A helical binder for large ribosomal subunit protein uL18 faced a mixed chemical problem: it had to cover a surface of strands and loops where charged and polar groups lay among aromatic and aliphatic side chains. Covering nonpolar surface is generally favorable, but a polar group stripped of water needs a new partner. All structures and outcomes described here came from computation, not measurement.

Target sequence: MGTKESTQRRAQRVRRQIRKVAGERPRLSVHRTSKNIYVQVIDDAKGHTIAAASTLEKDLKGSLKTGADTAAAAAIGKLIAERATKAGVKEVVFDRGPYIYHGRVKALAEAAREGGLSF

Starting binder sequence: QSEIDRLMRKIARTGERNGLEDEADQAMLRVVEKRVEIAEAGLSPAEAHRLELAFMRQQLRELQEIAANQ

Here is the predicted structure of the unmutated complex.
């Protein structure tokens, strides 16, 4: 039997699909310091953060040799993809900021794609 | 370019310019942690945005005060 809950879930899925197709995509933004990497998924229309992550977080810091290499960038790319996906975001615009697309920025982006983000 | 991005860059740049890179990284971490907390608080987007910016501006001011006292 199709319950009220099942009908409500279906309606929510349809609404999410419509917004996705309409191209309202949050921005995956990257900031680097000499020692660490910070990423965020931002809804610019509303000006608030959907997900964020840092190589300084306790969950990552203990497992990373440094916050500043391509391995750290890949780790943070996977982490932000997990958090964004959990928040219901799959499609983003990748904003490399003032950085050239190579090295750490490239590693982060590739890991974010492997983790489920589309851009 | 969003105000959030500008403030993140300014915190990092302030640390680099003043030899306070560790302090800037700690400020950046506090900002990330606060933004996650705000996102989970169930606030309206306008309220969340206002609180995020206020906290980031506070972190920037504190870093600048450290730099001024060097």
């Amino acid at each position: 039997m199709g319950t009220k809950e099942s009908t409500q879930r279906r309606a929510q899925r349809v609404r999410r699909q419509i917004r996705k197709v309409a191209g309202e995509r949050p921005r995956l933004s990257v900031h680097r310091t000499s020692k660490n990497i910070y990423v965020q998924v931002i809804d610019d229309a509303k000006g608030h953060t959907i997900a964020a992550a840092s190589t300084l977080e306790k969950d990552l810091k203990g497992s990373l040799k440094t916050g500043a290499d391509t391995a750290a960038a890949a780790a943070i790319g996977k982490l932000i993809a997990e958090r964004a996906t959990k928040a219901g975001v799959k499609e983003v615009v990748f904003d490399r900021g003032p950085y050239i697309y190579h090295g750490r920025v490239k590693a982060l982006a590739e890991a974010a794609r492997e983790g489920g983000l589309s851009f | 370019q969003s105000e959030i991005d500008r403030l993140m860059r300014k915190i990092a740049r302030t640390g680099e310019r003043n030899g306070l890179e560790d302090e800037a990284d700690q400020a950046m971490l506090r900002v990330v942690e606060k933004r996650v907390e705000i996102a989970e608080a169930g606030l309206s987007p306008a309220e969340a945005h206002r609180l995020e910016l206020a906290f980031m501006r506070q972190q920037l001011r504190e870093l600048q005060e450290i730099a001024a006292n060097q």

The binder's first helix met the target around Arg27 and His31, its second crossed Tyr38, and its third lay against Lys46 to Thr49. Each variant carried a replacement in the binder and was compared with the running best, initially the starting design.

The p.Asp25Met variant came out far behind in the prediction. On the second helix, Asp25 had hydrogen-bonded to target Thr33, Asn36 and Tyr38 and rested against Leu56. Methionine gave no reliable bound arrangement, probably because it lacked the oxygens that this polar cluster required.

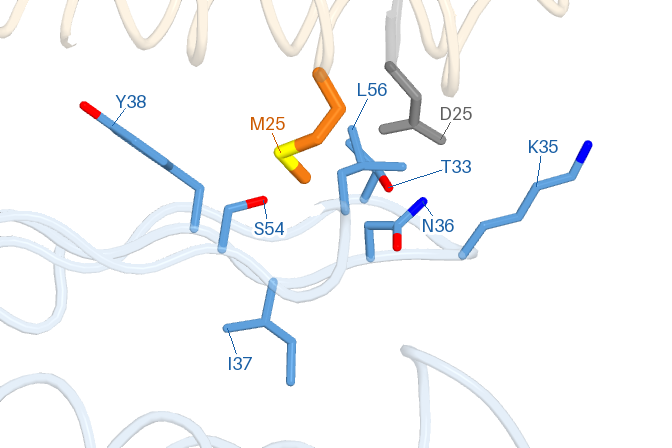
Binder p.Asp25Met is shown with the old side chain gray, the new one orange, and target residues including Thr33, Asn36 and Tyr38 blue. Throughout, dashed lines are the polar contacts of just the one model drawn; the text goes by what most predictions agree on, which may be fewer bonds.

With p.Val36Gln, the binder was predicted to bind much more tightly. Valine, further along the second helix, had only grazed target Ala52, whereas glutamine hydrogen-bonded to that residue's backbone. The longer side chain apparently closed a gap, and this variant became the running best.

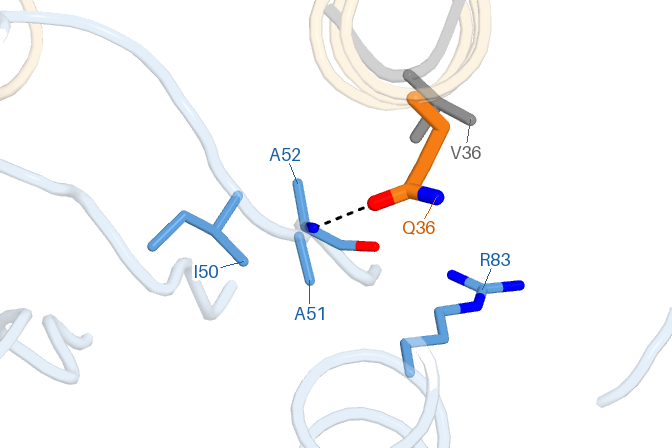
Binder p.Val36Gln is shown near target Ala51, Ala52 and Arg83.

The replacement p.Asp5Gln greatly weakened predicted binding. On the first helix, Asp5 had formed a salt bridge with target Arg27 and hydrogen bonds with Ser29, His31 and Gln40. Glutamine hydrogen-bonded only to Arg27 and Ser29, and binder Asp25 also lost some packing. The charged network seemed worth more than any relief from repulsion by nearby target Asp95.

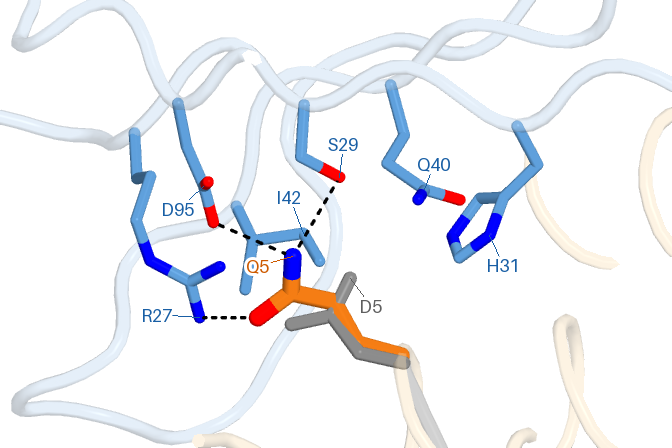
Binder p.Asp5Gln is shown among target Arg27, Ser29, His31, Gln40 and Asp95.

Next, p.Gln36Ile came out behind in the prediction. Isoleucine packed against target Ala52 but gave up the backbone hydrogen bond. Like valine, it branches close to the main chain, which may have limited its fit.

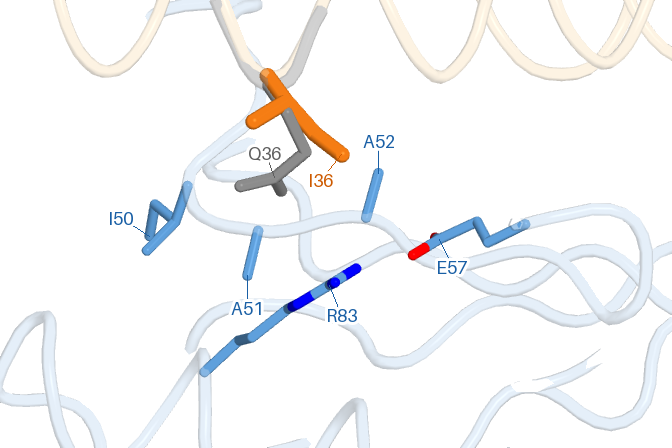
Binder p.Gln36Ile is shown beside target Ala52 and Arg83.

The prediction put p.Ala48Val far behind. Ala48, on the third helix, had made only glancing contact with target His48, yet valine left the binder without a dependable placement. Crowding or valine's poorer helix propensity was a possible cause, though the contacts did not settle it.

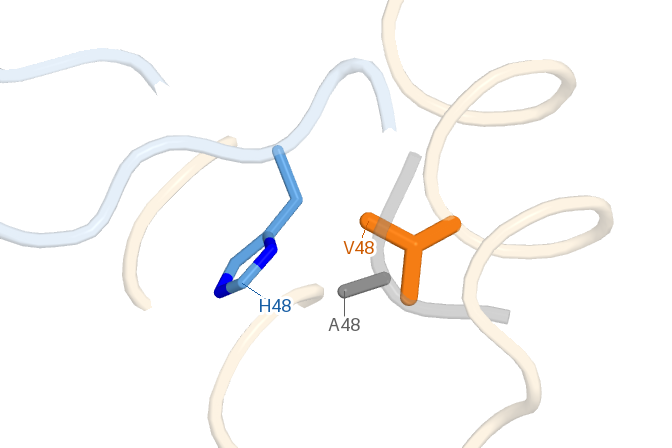
Binder p.Ala48Val is shown next to target His48.

For p.Gln36Glu, predicted binding was much weaker. Glutamine's hydrogen bond to the backbone of target Ala52 gave way to an uncertain complex. Glutamate has nearly the same shape but is charged and lacks a side-chain hydrogen-bond donor, plausibly a poor match for a backbone carbonyl.

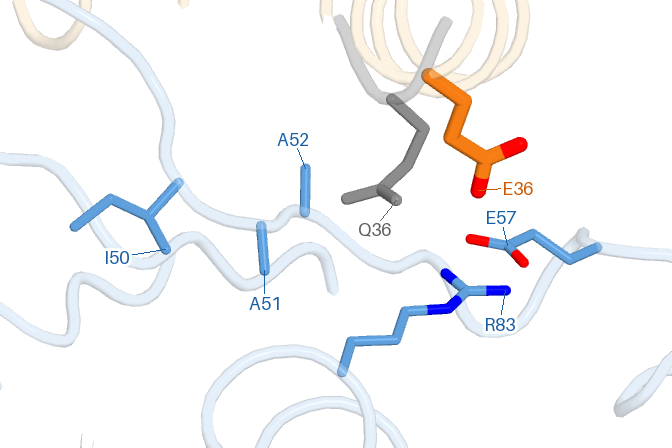
The p.Gln36Glu variant is laid onto the earlier design's pose near target Ala52, Glu57 and Arg83.

The p.Met28Phe variant fell far behind in the prediction. Met28, on the second helix, had lain against target Tyr38, and no convincing complex emerged with phenylalanine. Although aromatic rings often pack together well, this one may have been too broad and rigid for the space.

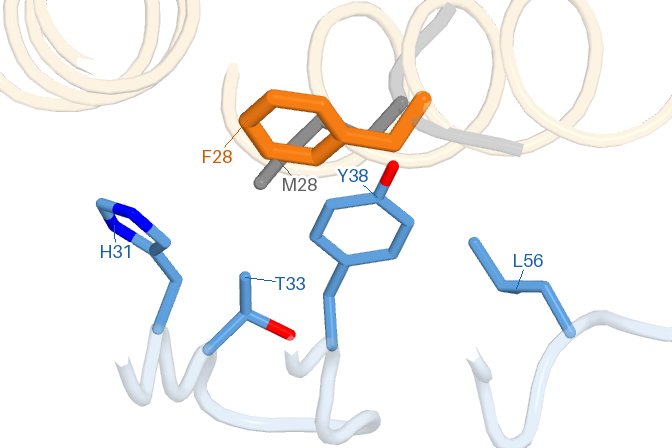
Binder p.Met28Phe is shown with target His31, Thr33 and Tyr38.

Much weaker binding was predicted for p.Glu52Tyr. On the third helix, glutamate had hydrogen-bonded to both the backbone and side chain of target Thr49. Tyrosine kept only the packing there and bonded to target Gln40, which lost its hydrogen bonds to binder Asp5 and Arg35. Although Arg35 gained a bond to the Thr49 backbone, the rearrangement apparently cost more than it returned.

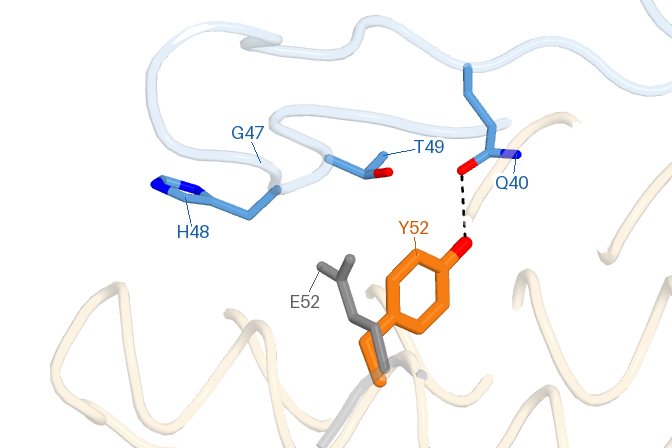
Binder p.Glu52Tyr is shown near target Gln40, His48 and Thr49.

Introducing p.Met8Glu put the design far behind in the prediction. From the first helix, Met8 had packed against target His31 and Tyr38. The glutamate variant could not be placed with confidence, consistent with the cost of burying a charge where a nonpolar chain had sat.

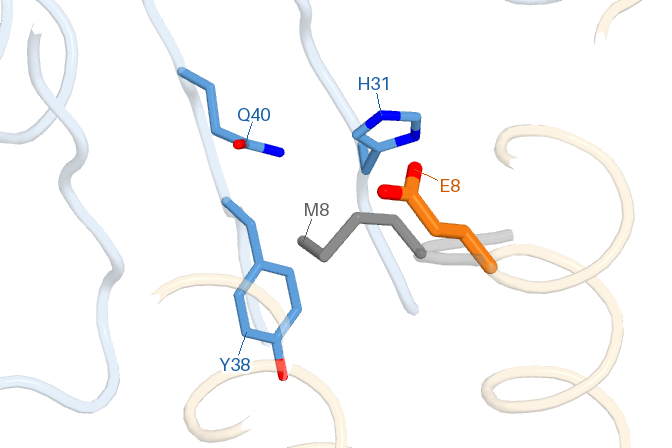
Binder p.Met8Glu is shown beside target His31, Tyr38 and Gln40.

The p.Met28Gly variant was predicted to bind far more weakly. Glycine had no side chain to take over methionine's contact with target Tyr38, and the binding geometry became uncertain. Its flexibility may also have destabilized the helix.

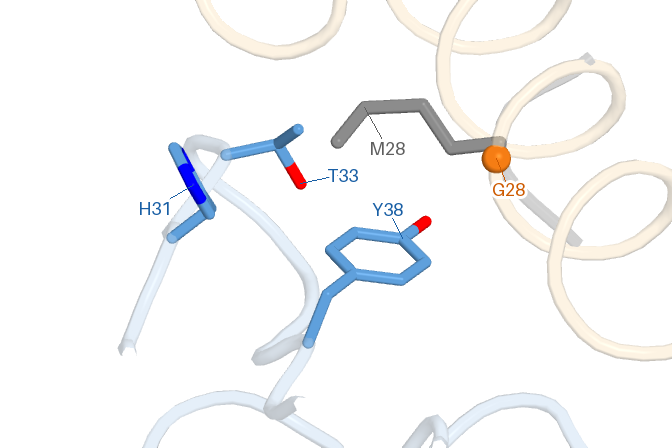
The p.Met28Gly variant is overlaid on the earlier design's pose by target His31, Thr33 and Tyr38.

At the same position, p.Met28Val came out far behind in the prediction. No reliable complex was modelled, so nonpolar character alone seemed insufficient. Valine was probably too short to reach target Tyr38 as methionine had.

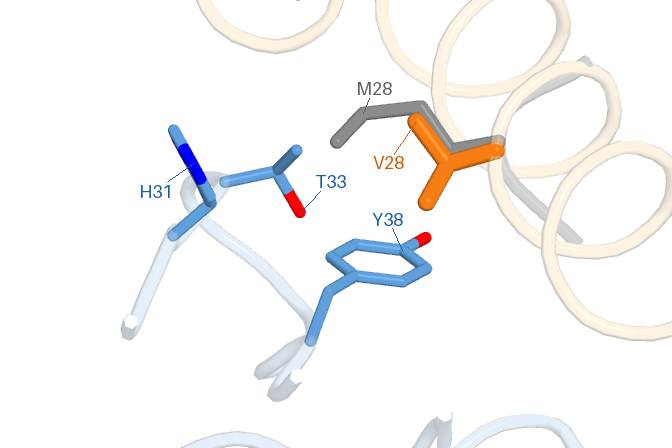
The p.Met28Val variant is laid onto the earlier design's pose near target Thr33 and Tyr38.

Predicted binding dropped sharply with p.Met8Gly. The side chain that had covered target His31 and Tyr38 was gone, and the binder found no well-defined position. Together with the glutamate result, this suggested that position 8 needed nonpolar bulk, beyond simply being uncharged.

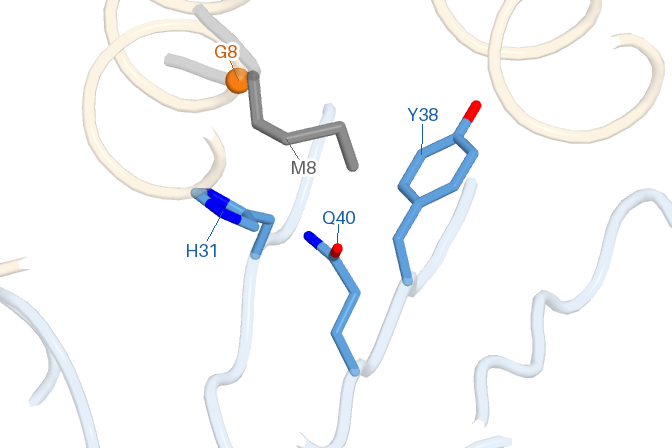
Binder p.Met8Gly is shown with target His31, Tyr38 and Gln40.

The charge reversal p.Glu52Lys landed far behind in the prediction. Lysine's side chain could not accept hydrogen bonds from target Thr49 as glutamate's had, and the complex was poorly defined. As with tyrosine, losing those bonds was a likely contributor.

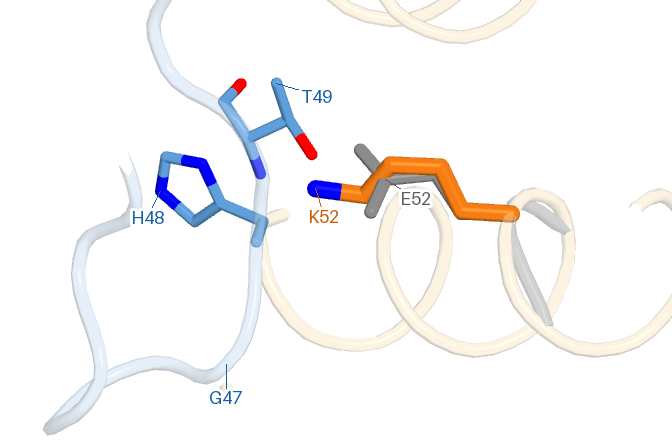
The p.Glu52Lys variant is overlaid on the earlier design's pose beside target Gly47, His48 and Thr49.

The p.Lys10Ala variant came out ahead in the prediction. Neither residue at this first-helix position touched the target consistently, although binder Ile4 gained packing against target His48. Alanine may have steadied the helix, but the contacts offered no direct explanation. The running best now carried Ala10 and Gln36.

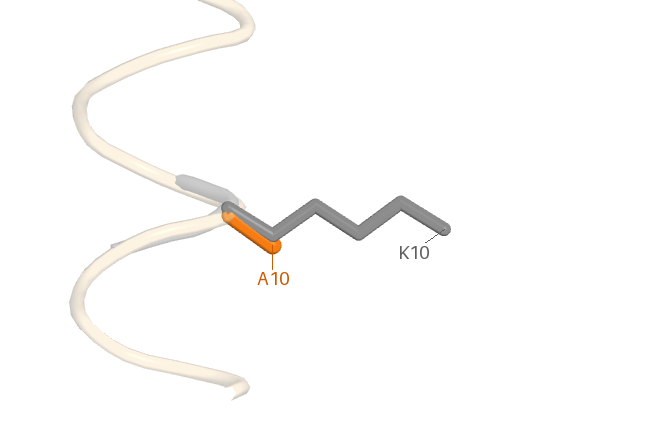
Binder p.Lys10Ala is shown with no target residue close enough to be drawn.

With p.Val32Met, the design was predicted to bind much more weakly. Val32, on the second helix, had sat against the target strand at Ala52, Ala53 and Ser54. Methionine yielded no trustworthy arrangement, perhaps because its length pushed helix and strand apart.

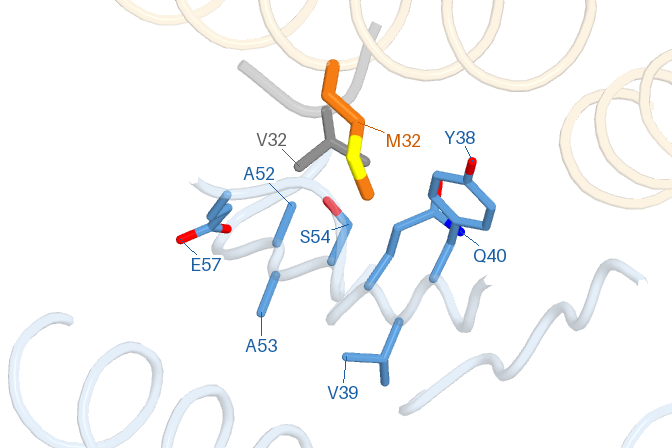
Binder p.Val32Met is shown among target Tyr38, Ala52, Ala53 and Ser54.

The prediction placed p.Asp25Leu far behind the running best. Leucine resembles aspartate in outline, but its side chain could not hydrogen-bond to target Thr33, Asn36 or Tyr38. As with methionine, the binder's placement became uncertain, pointing to a need for polar chemistry.

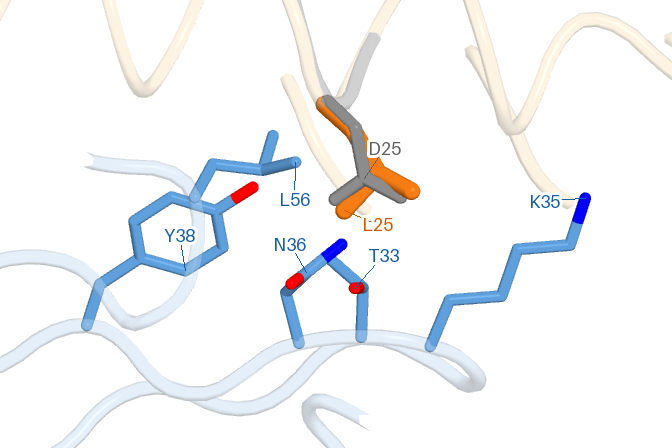
The p.Asp25Leu variant is laid onto the earlier design's pose near target Thr33, Asn36 and Tyr38.

The replacement p.Gln36Met came out about level in the prediction, so glutamine stayed. Methionine traded the backbone hydrogen bond for packing against target Ala52 and Arg83, while binder Ile4 and Glu52 lost some packing. The hydrogen bond thus seemed replaceable. Across the residues tried here, a long, uncharged side chain without early branching appeared to matter most.

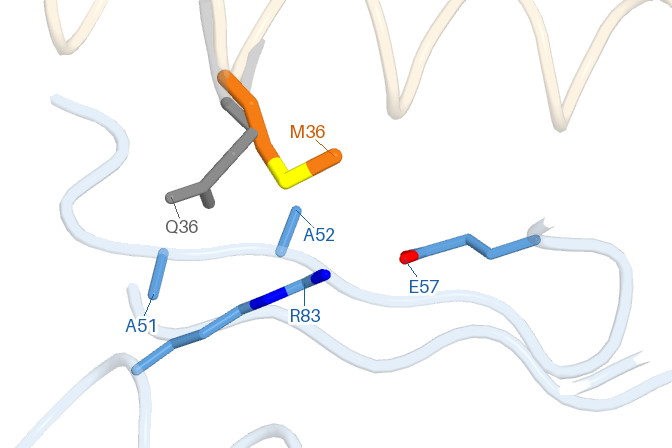
Binder p.Gln36Met is shown beside target Ala52 and Arg83.

For p.Asp25Glu, the prediction was much weaker binding. The charge was preserved, yet no dependable complex formed in the model. The extra methylene probably moved the carboxylate out of register with target Thr33, Asn36 and Tyr38, implying that length mattered along with polarity.

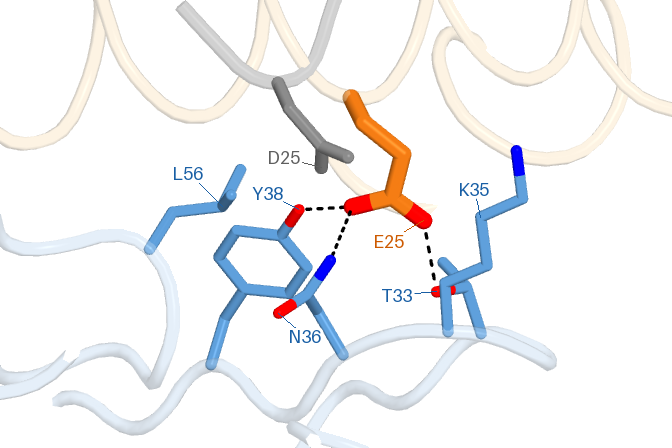
Binder p.Asp25Glu is shown with target Thr33, Lys35, Asn36 and Tyr38.

The p.Met28Leu variant was predicted to bind more tightly and became the running best. Methionine in the preceding design had touched target Thr33 and Tyr38, while leucine touched only Tyr38, so added contact did not explain the gain. Leucine plausibly offered more reach than valine or glycine, less bulk than phenylalanine, and less flexibility to lose on binding than methionine.

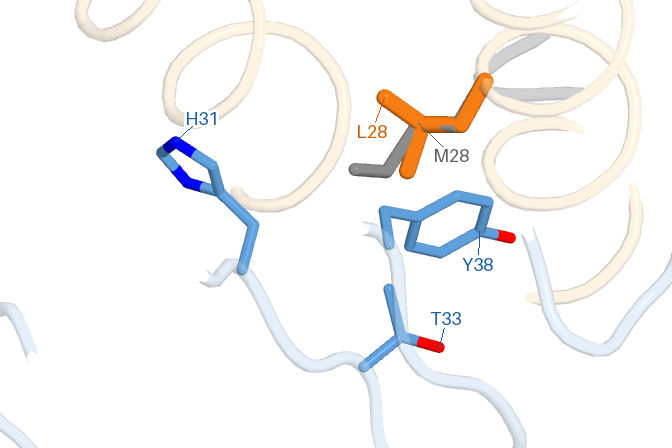
Binder p.Met28Leu is shown near target His31, Thr33 and Tyr38.

The best design overall combined p.Lys10Ala, p.Met28Leu and p.Val36Gln. It came out far ahead of the start in the prediction, with a confidently modelled interface.

Final binder sequence: QSEIDRLMRAIARTGERNGLEDEADQALLRVVEKRQEIAEAGLSPAEAHRLELAFMRQQLRELQEIAANQ

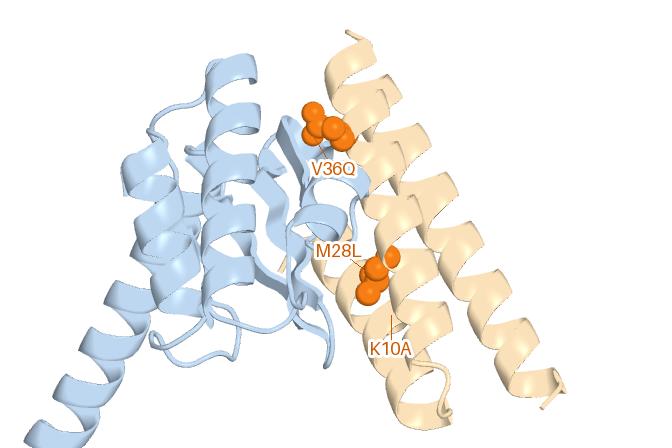
The whole final complex is shown with the target pale blue, the binder pale orange, and side chains that differ from the start as orange spheres.

Against this target, the predictions favored precisely placed binder carboxylates: Asp5 for target Arg27, Ser29, His31 and Gln40; Asp25 for target Thr33, Asn36 and Tyr38; and Glu52 for target Thr49. Between them, they favored nonpolar side chains of fitted size, with Met8 and Leu28 against target Tyr38 and compact Val32 against the strand around target Ala53. Binder Arg35 bridged target Gln40 and Thr49, and binder Asp22 paired with target Lys35, though neither was varied.

The predictions also preferred long, neutral glutamine or methionine at binder position 36, and alanine at positions 10 and 48. They disfavored glutamate at 8 or 36, glycine at 8 or 28, valine or phenylalanine at 28, added bulk at 32 or 48, and every tested replacement of Asp5, Asp25 or Glu52, even one that kept the charge.